Side-chain edits in an antibody Fv directed at a phage minor tail protein

The site on this minor tail protein, from an unclassified Caudoviricetes phage, posed a problem of mixed chemistry. Nonpolar helix and strand residues lay alongside arginines and acidic side chains, so an antibody had to cover greasy surface while accommodating charges of both signs. All structures and outcomes here were computed, and none was tested by experiment.

Target sequence, possibly a single domain of the protein: MNYTQDSTDQYMRDILVEELTPDAADNALTALSTLTSLYPGVFPSNRTFVRPHHDPTASGPSGVRFVVYGDEGVLRSIYLPGTDLRNVAHAIEAVSLWASVWILDSAA

Starting antibody: VH: EVQLVESGGGLVQPGGSLRLSCAASGFSIEDYDMHWVRQAPGKGLEWVAYIPTFAGLTDYADSVKGRFTISADTSKNTAYLQMNSLRAEDTAVYYCAREFYSTDGDDNDGLGYWGQGTLVTVSS VL: DIQMTQSPSSLSASVGDRVTITCRASQDISSYLAWYQQKPGKAPKLLIYSASSLLSGVPSRFSGSGSGTDFTLTISSLQPEDFATYYCQQNYKTRLTFGQGTKVEIK

Residues are numbered sequentially along each chain, rather than by an antibody convention. Each step was compared with the parent sequence, meaning the best design up to that point.

Step 1. Heavy-chain E30R/D31N/Y50W changed two acids and an aromatic. E30 had rested on target I15 near E18, D31 had contacted target R51 and P52 near E19, and Y50 had grazed target Y69. Predicted affinity increased, and this became the parent sequence. R30 formed a salt bridge with target E18, N31 kept the backbone hydrogen bond to target R51, and W50 packed against target Y69. Relief of charge repulsion and better aromatic packing were both plausible causes.

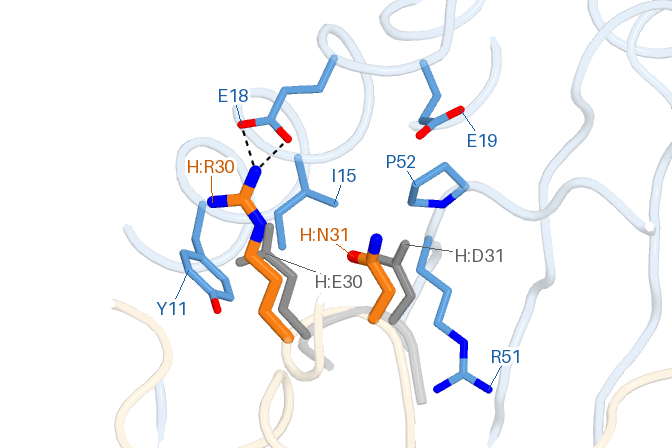
Heavy-chain E30R/D31N near target I15, E18, E19 and R51, with old side chains in gray, new ones in orange and target residues in blue. Throughout, dashed lines are the polar contacts of just the one model drawn; the discussion ignores those that don't recur across predictions.

Step 2. In heavy-chain L57A/T103Y, the leucine had packed against target Y69, while the threonine had hydrogen-bonded to target D55 and touched Y79. The pair was predicted to diminish binding and was dropped. A57 no longer reached target Y69, and Y103 kept only the packing on target D55. Either loss could have been responsible.

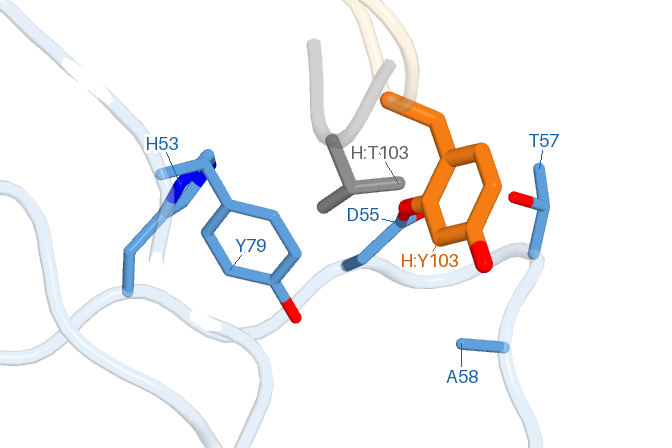
Heavy-chain T103Y beside target H53, D55 and Y79.

Step 3. Heavy-chain N31D/T103D put aspartates in place of residues that had contacted target R51 and P52, and target D55 and Y79, respectively. Predicted affinity decreased, so the parent sequence stood. D31 lay close to target E19 and D103 close to target D55, suggesting repulsion at both positions.

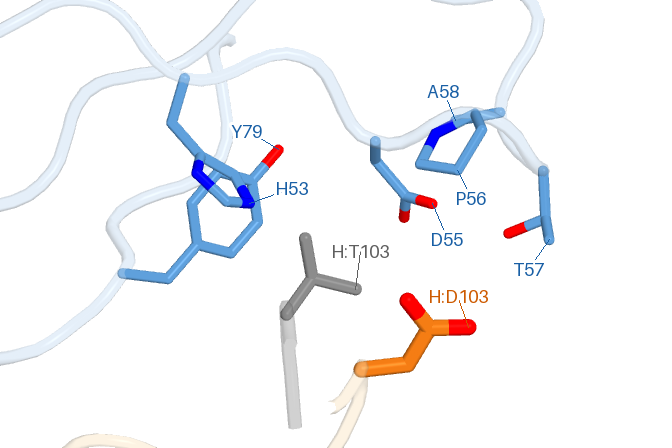
Heavy-chain T103D with target H53, D55 and Y79.

Step 4. Heavy-chain G56I/D106E altered two peripheral residues, the glycine skimming target M1 and Y3 and the aspartate skimming target S77. Predicted affinity was essentially unchanged, and neither edit was kept. I56 packed on target Y3 and E106 made a backbone hydrogen bond to target R65, but lost contacts with target F49 and Y69 may have offset these gains.

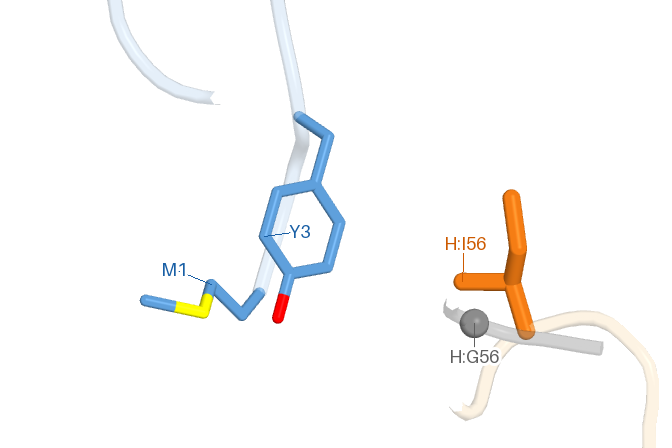
Heavy-chain G56I next to target M1 and Y3.

Step 5. Heavy-chain R30L/L57V replaced the arginine paired with target E18 and the leucine resting on target Y69. These edits were predicted to diminish binding and were discarded. L30 packed against target Y11 and I15 without the salt bridge, and V57 had no stable contact. As in step 2, a shorter residue at heavy-chain 57 appeared unable to cover target Y69.

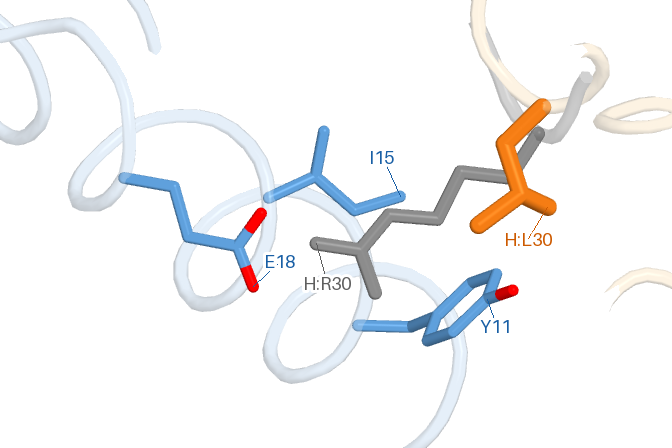
Heavy-chain R30L among target Y11, I15 and E18.

Step 6. Heavy-chain A55F was combined with light-chain K93Y. The alanine had sat on target F49, and the lysine had formed a salt bridge with target E72 while lying against G73 and V74. Predicted affinity decreased sharply, and the parent sequence was retained. F55 reached target T8 as well as F49, but Y93 made only glancing contact, and heavy-chain F54 left target R51 and Y69. Loss of the lysine's contacts, crowding by the new phenyl ring, or both, probably contributed.

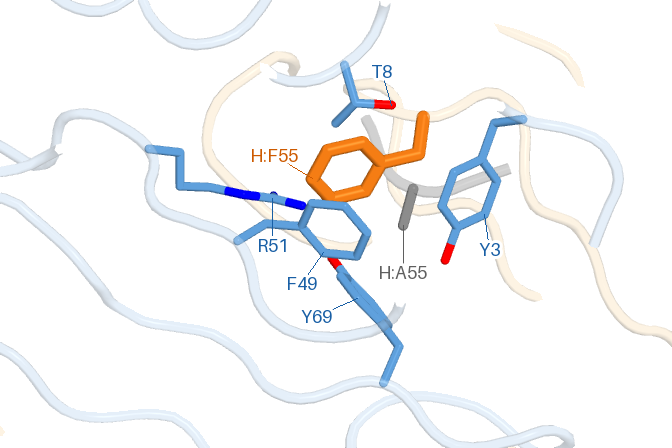
Heavy-chain A55F near target T8, F49 and Y69.

Step 7. Heavy-chain R30E/T103D exchanged the partners of target E18 and D55 for acids. The combination was predicted to diminish binding and was not adopted. E30 hydrogen-bonded to target Y11 but faced the like charge of E18, while D103 had no persistent contact. Both acids seemed poorly matched to their acidic surroundings.

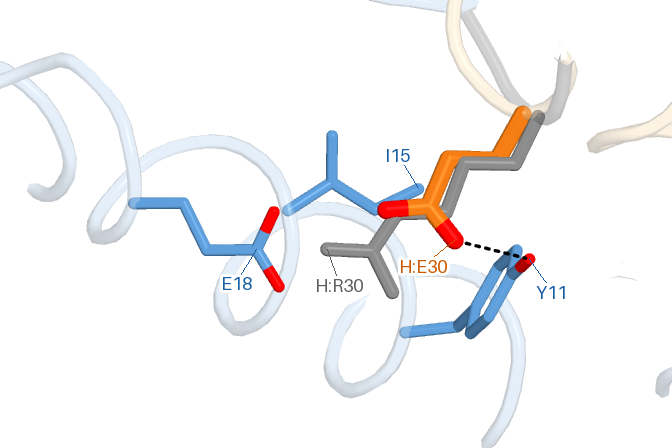
Heavy-chain R30E with target Y11, I15 and E18.

Step 8. Heavy-chain R30W/Y32D/D106E changed the arginine that contacted target I15 and E18, along with residues that had only brushed target R51 and S77, respectively. A decrease in predicted affinity left the parent sequence in place. W30 packed on target Y11 and I15, while D32 and E106 remained marginal. Since D106E had been tolerated in step 4, the cost more likely came from the other edits.

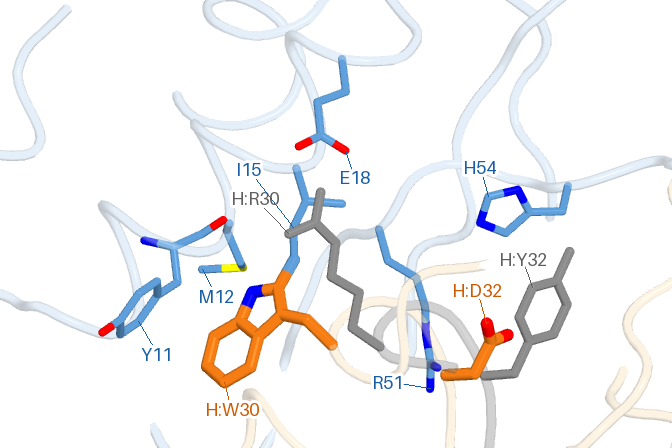
Heavy-chain R30W/Y32D near target Y11, I15, E18 and R51.

Step 9. In heavy-chain A55L/Y101E, the alanine had touched target F49, and the tyrosine had lain against target R51, H53 and R65, hydrogen-bonding to R51 and H53. Predicted affinity held about level, and the edits were not carried forward. L55 covered target F49 and Y69, and E101 formed salt bridges with both target arginines. The cost of stripping water from these charges may have cancelled their attraction.

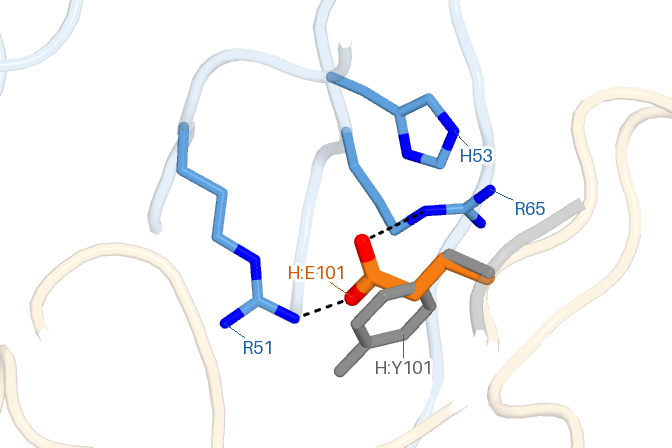
Heavy-chain Y101E among target R51, H53 and R65.

Step 10. Heavy-chain P52D/S102D replaced a proline packed on target Y69 and a serine with a backbone hydrogen bond to target R65. This pair was predicted to diminish binding and was set aside. D52 bonded to target R51 and Y69, but D102 had no stable contact and the antibody shifted on the target. Heavy-chain D33, W50 and F54 all lost contacts with target Y69, which probably outweighed the new salt bridge.

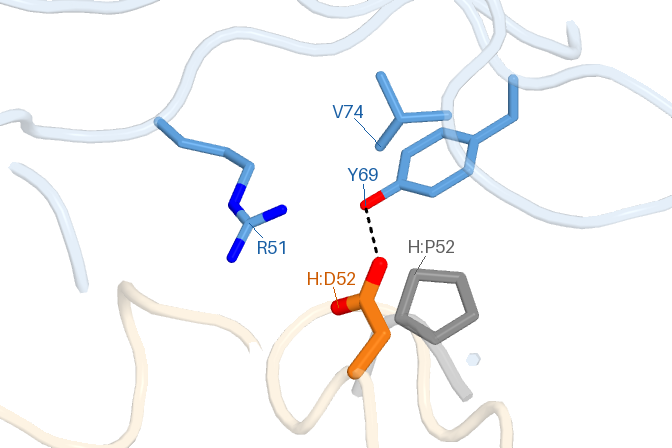
Heavy-chain P52D beside target R51, Y69 and V74.

Step 11. Heavy-chain R30G/Y101W/D107Q altered the arginine at target I15 and E18, the tyrosine at target R51, H53 and R65, and an aspartate with a backbone hydrogen bond to target S77. Predicted affinity decreased steeply, and the parent sequence stayed. The complex could not be modelled reliably, so contacts offered no explanation. Poor accommodation of the larger tryptophan or glutamine was one possibility.

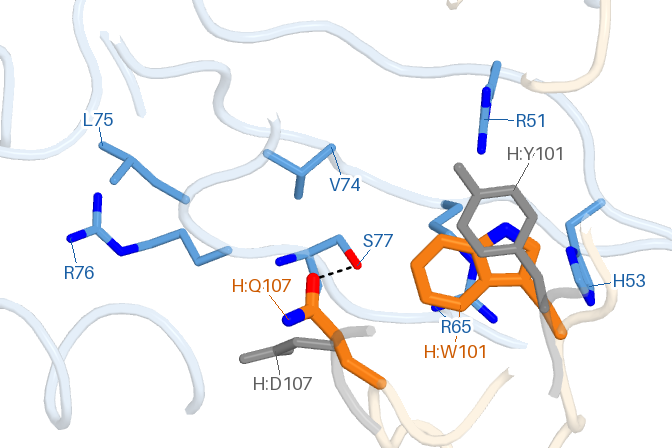
Heavy-chain Y101W/D107Q with target R51, H53, R65 and S77.

Step 12. Heavy-chain N31I/T103A removed polar side chains from beside target R51 and P52, and target D55 and Y79, respectively. The edits were predicted to leave binding about the same and were not kept. I31 preserved the backbone hydrogen bond and added packing on target I15, whereas A103 hardly reached the target. Either the effects balanced or neither polar group mattered much.

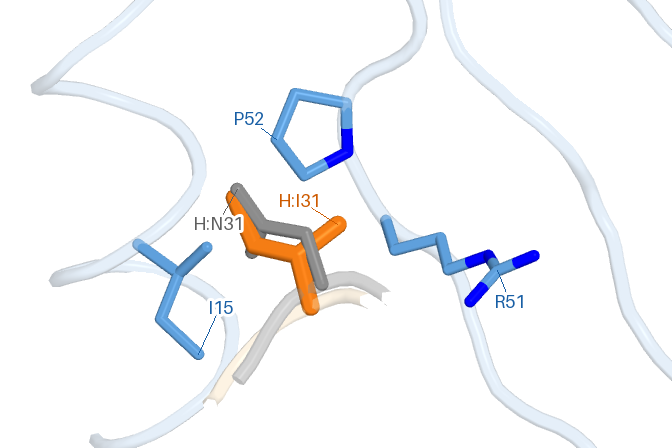
Heavy-chain N31I near target I15, R51 and P52.

Step 13. In heavy-chain G56P/N108Y, the glycine had grazed target M1 and Y3, and the asparagine had packed on target L75 and hydrogen-bonded to its backbone. Little changed in predicted affinity, and the parent sequence stood. P56 packed on target Y3, while Y108 stayed against target L75 without the hydrogen bond. Added packing may have compensated for that loss.

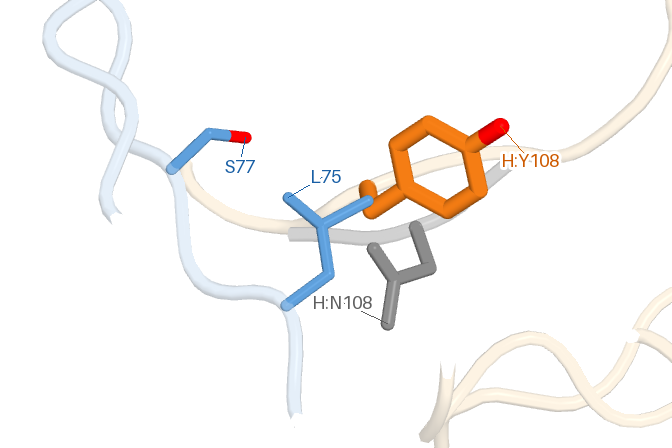
Heavy-chain N108Y beside target L75 and S77.

Step 14. Heavy-chain D107N was paired with light-chain Y92F. The aspartate had made a backbone hydrogen bond to target S77, and the tyrosine had rested on target V74. Together they were predicted to boost binding, giving a new parent sequence. N107 only brushed target R65 and S77, but F92 kept its packing and gained a backbone-to-backbone hydrogen bond with target L75. Light-chain K93 also bonded to the backbone of target E72. Closer pairing with this strand, or removal of an unpaired charge, could have explained the gain.

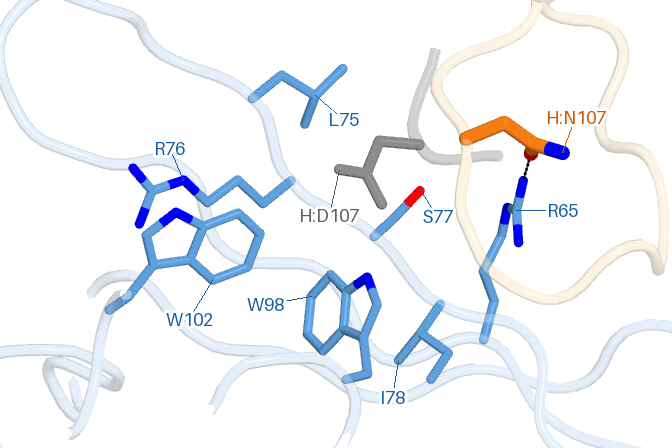
Heavy-chain D107N near target R65, R76 and S77.

Step 15. Heavy-chain T53L/N107D changed a threonine with no stable contact and the asparagine that skimmed target R65 and S77. Predicted affinity decreased, and both edits were dropped. L53 found no partner, and D107 packed on target R76 and S77. Hydrogen bonds from heavy-chain T103 to target D55 and from light-chain K93 to target E72 disappeared, so the cost may have been indirect.

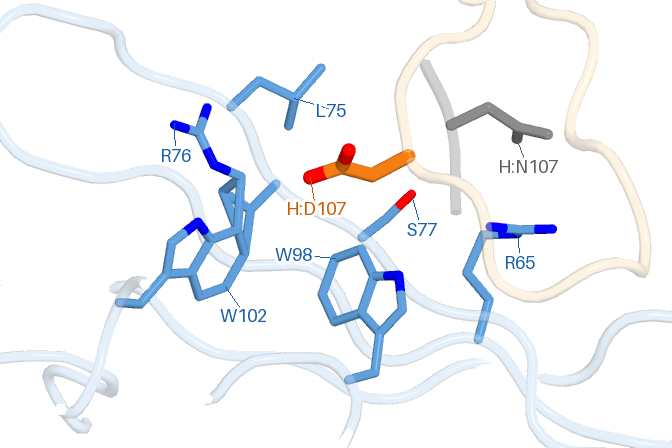
Heavy-chain N107D with target R65, R76 and S77.

Step 16. Heavy-chain R30K/Y32L replaced the arginine at target I15 and E18 and a tyrosine lightly touching target R51 and H53. The pair was predicted to diminish binding and was not retained. K30 preserved the packing and salt bridge, L32 only grazed target R51, and heavy-chain Y101 lost its backbone hydrogen bond to target H53. Together with step 8, this suggested that the heavy-chain Y32 ring helped support the neighboring loops.

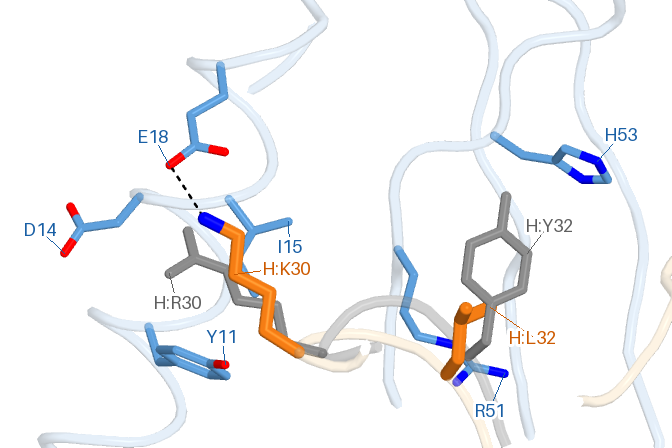
Heavy-chain R30K/Y32L near target I15, E18, R51 and H53.

Step 17. Heavy-chain R30G/Y101A removed two large side chains, one contacting target I15 and E18, the other target H53 and R65. Predicted affinity increased, and this design became the parent sequence. G30 made little contact, but A101 kept the backbone hydrogen bond to target H53 and the packing on R65. Heavy-chain E99 gained a salt bridge with target R51, and heavy-chain G105 paired its backbone with that of target Y79. The smaller residue at 101 may have let CDR-H3 settle closer, consistent with the opposite outcome when R30G accompanied Y101W/D107Q. The salt bridge to target E18 was apparently dispensable here.

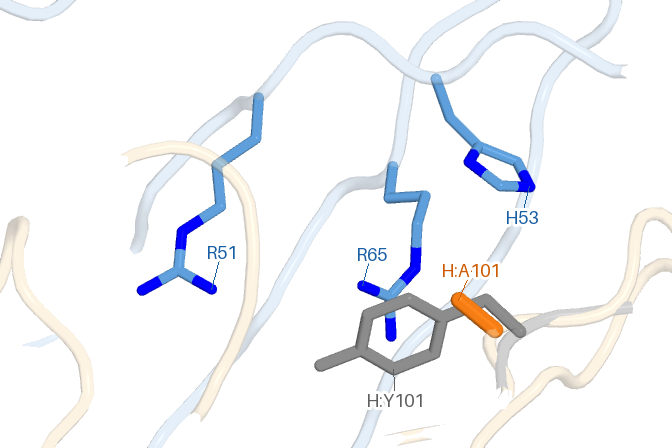
Heavy-chain Y101A among target R51, H53 and R65.

Step 18. Heavy-chain T53L/N107D was applied to this parent sequence, in which T53 grazed target R51, while N107 packed against target R65, S77, I78 and Y79 and bonded to S77 through both backbone and side chain. The edits were predicted to diminish binding greatly and were discarded. D107 retained only backbone hydrogen bonds, to target R65 and S77, L53 skimmed target Y11, and heavy-chain F54 lost target M12 and I15. The penalty probably exceeded that of step 15 because the asparagine now had more contacts to lose, although T53L could have shared the cost.

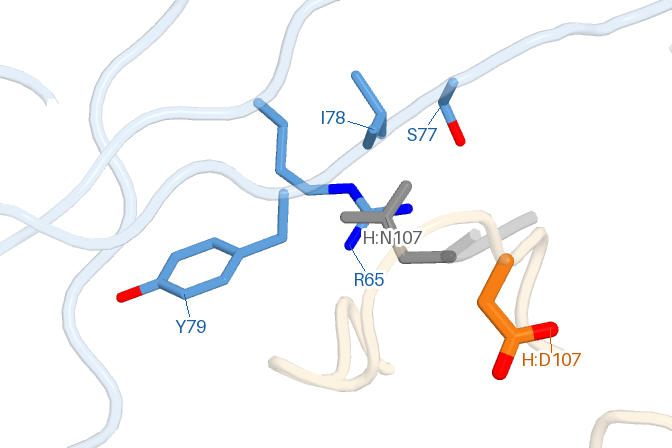
Heavy-chain N107D beside target R65, S77, I78 and Y79.

The best design overall came from step 17 and carried heavy-chain E30G/D31N/Y50W/Y101A/D107N and light-chain Y92F. Its interface was modelled with confidence, and its predicted affinity was far above that of the starting antibody.

Final antibody: VH: EVQLVESGGGLVQPGGSLRLSCAASGFSIGNYDMHWVRQAPGKGLEWVAWIPTFAGLTDYADSVKGRFTISADTSKNTAYLQMNSLRAEDTAVYYCAREFASTDGDNNDGLGYWGQGTLVTVSS VL: DIQMTQSPSSLSASVGDRVTITCRASQDISSYLAWYQQKPGKAPKLLIYSASSLLSGVPSRFSGSGSGTDFTLTISSLQPEDFATYYCQQNFKTRLTFGQGTKVEIK

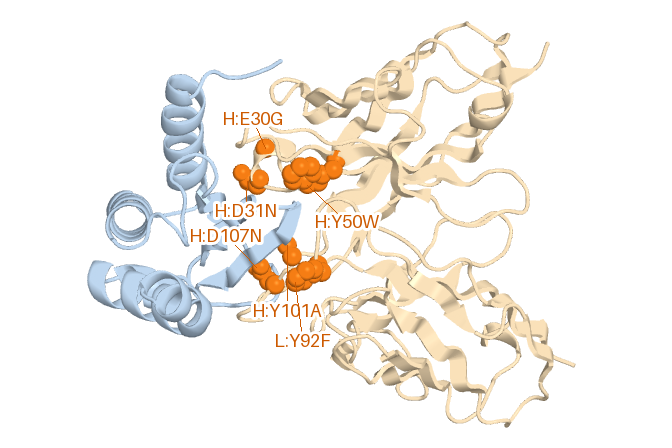
The final complex, with the target in pale blue, the antibody in pale orange and side chains that differ from the start as orange spheres.

Although edits were always tested in groups, the predictions favored a consistent pattern. The nonpolar patch of target Y11, M12, I15 and F49 suited the ring of heavy-chain F54, and target Y69 suited close cover by heavy-chain W50, P52, A55 and L57. Target R51 and R65 were served by the acids at heavy-chain 33 and 99, with a small residue favored at 101. The target stretch from E72 to Y79 called for backbone hydrogen bonds and snug packing, supplied by light-chain F92, K93 and T94 and heavy-chain G105, N107 and N108.

The predictions argued against acids at heavy-chain 30, 31 and 103, which face target E18, E19 and D55, and against aspartate at 107. They also disfavored designs that shortened heavy-chain L57, replaced heavy-chain Y32, P52 or light-chain K93, or placed bulky rings at heavy-chain 55 or 101. Extra salt bridges alone did not assure a predicted gain, and a close backbone fit appeared to matter more.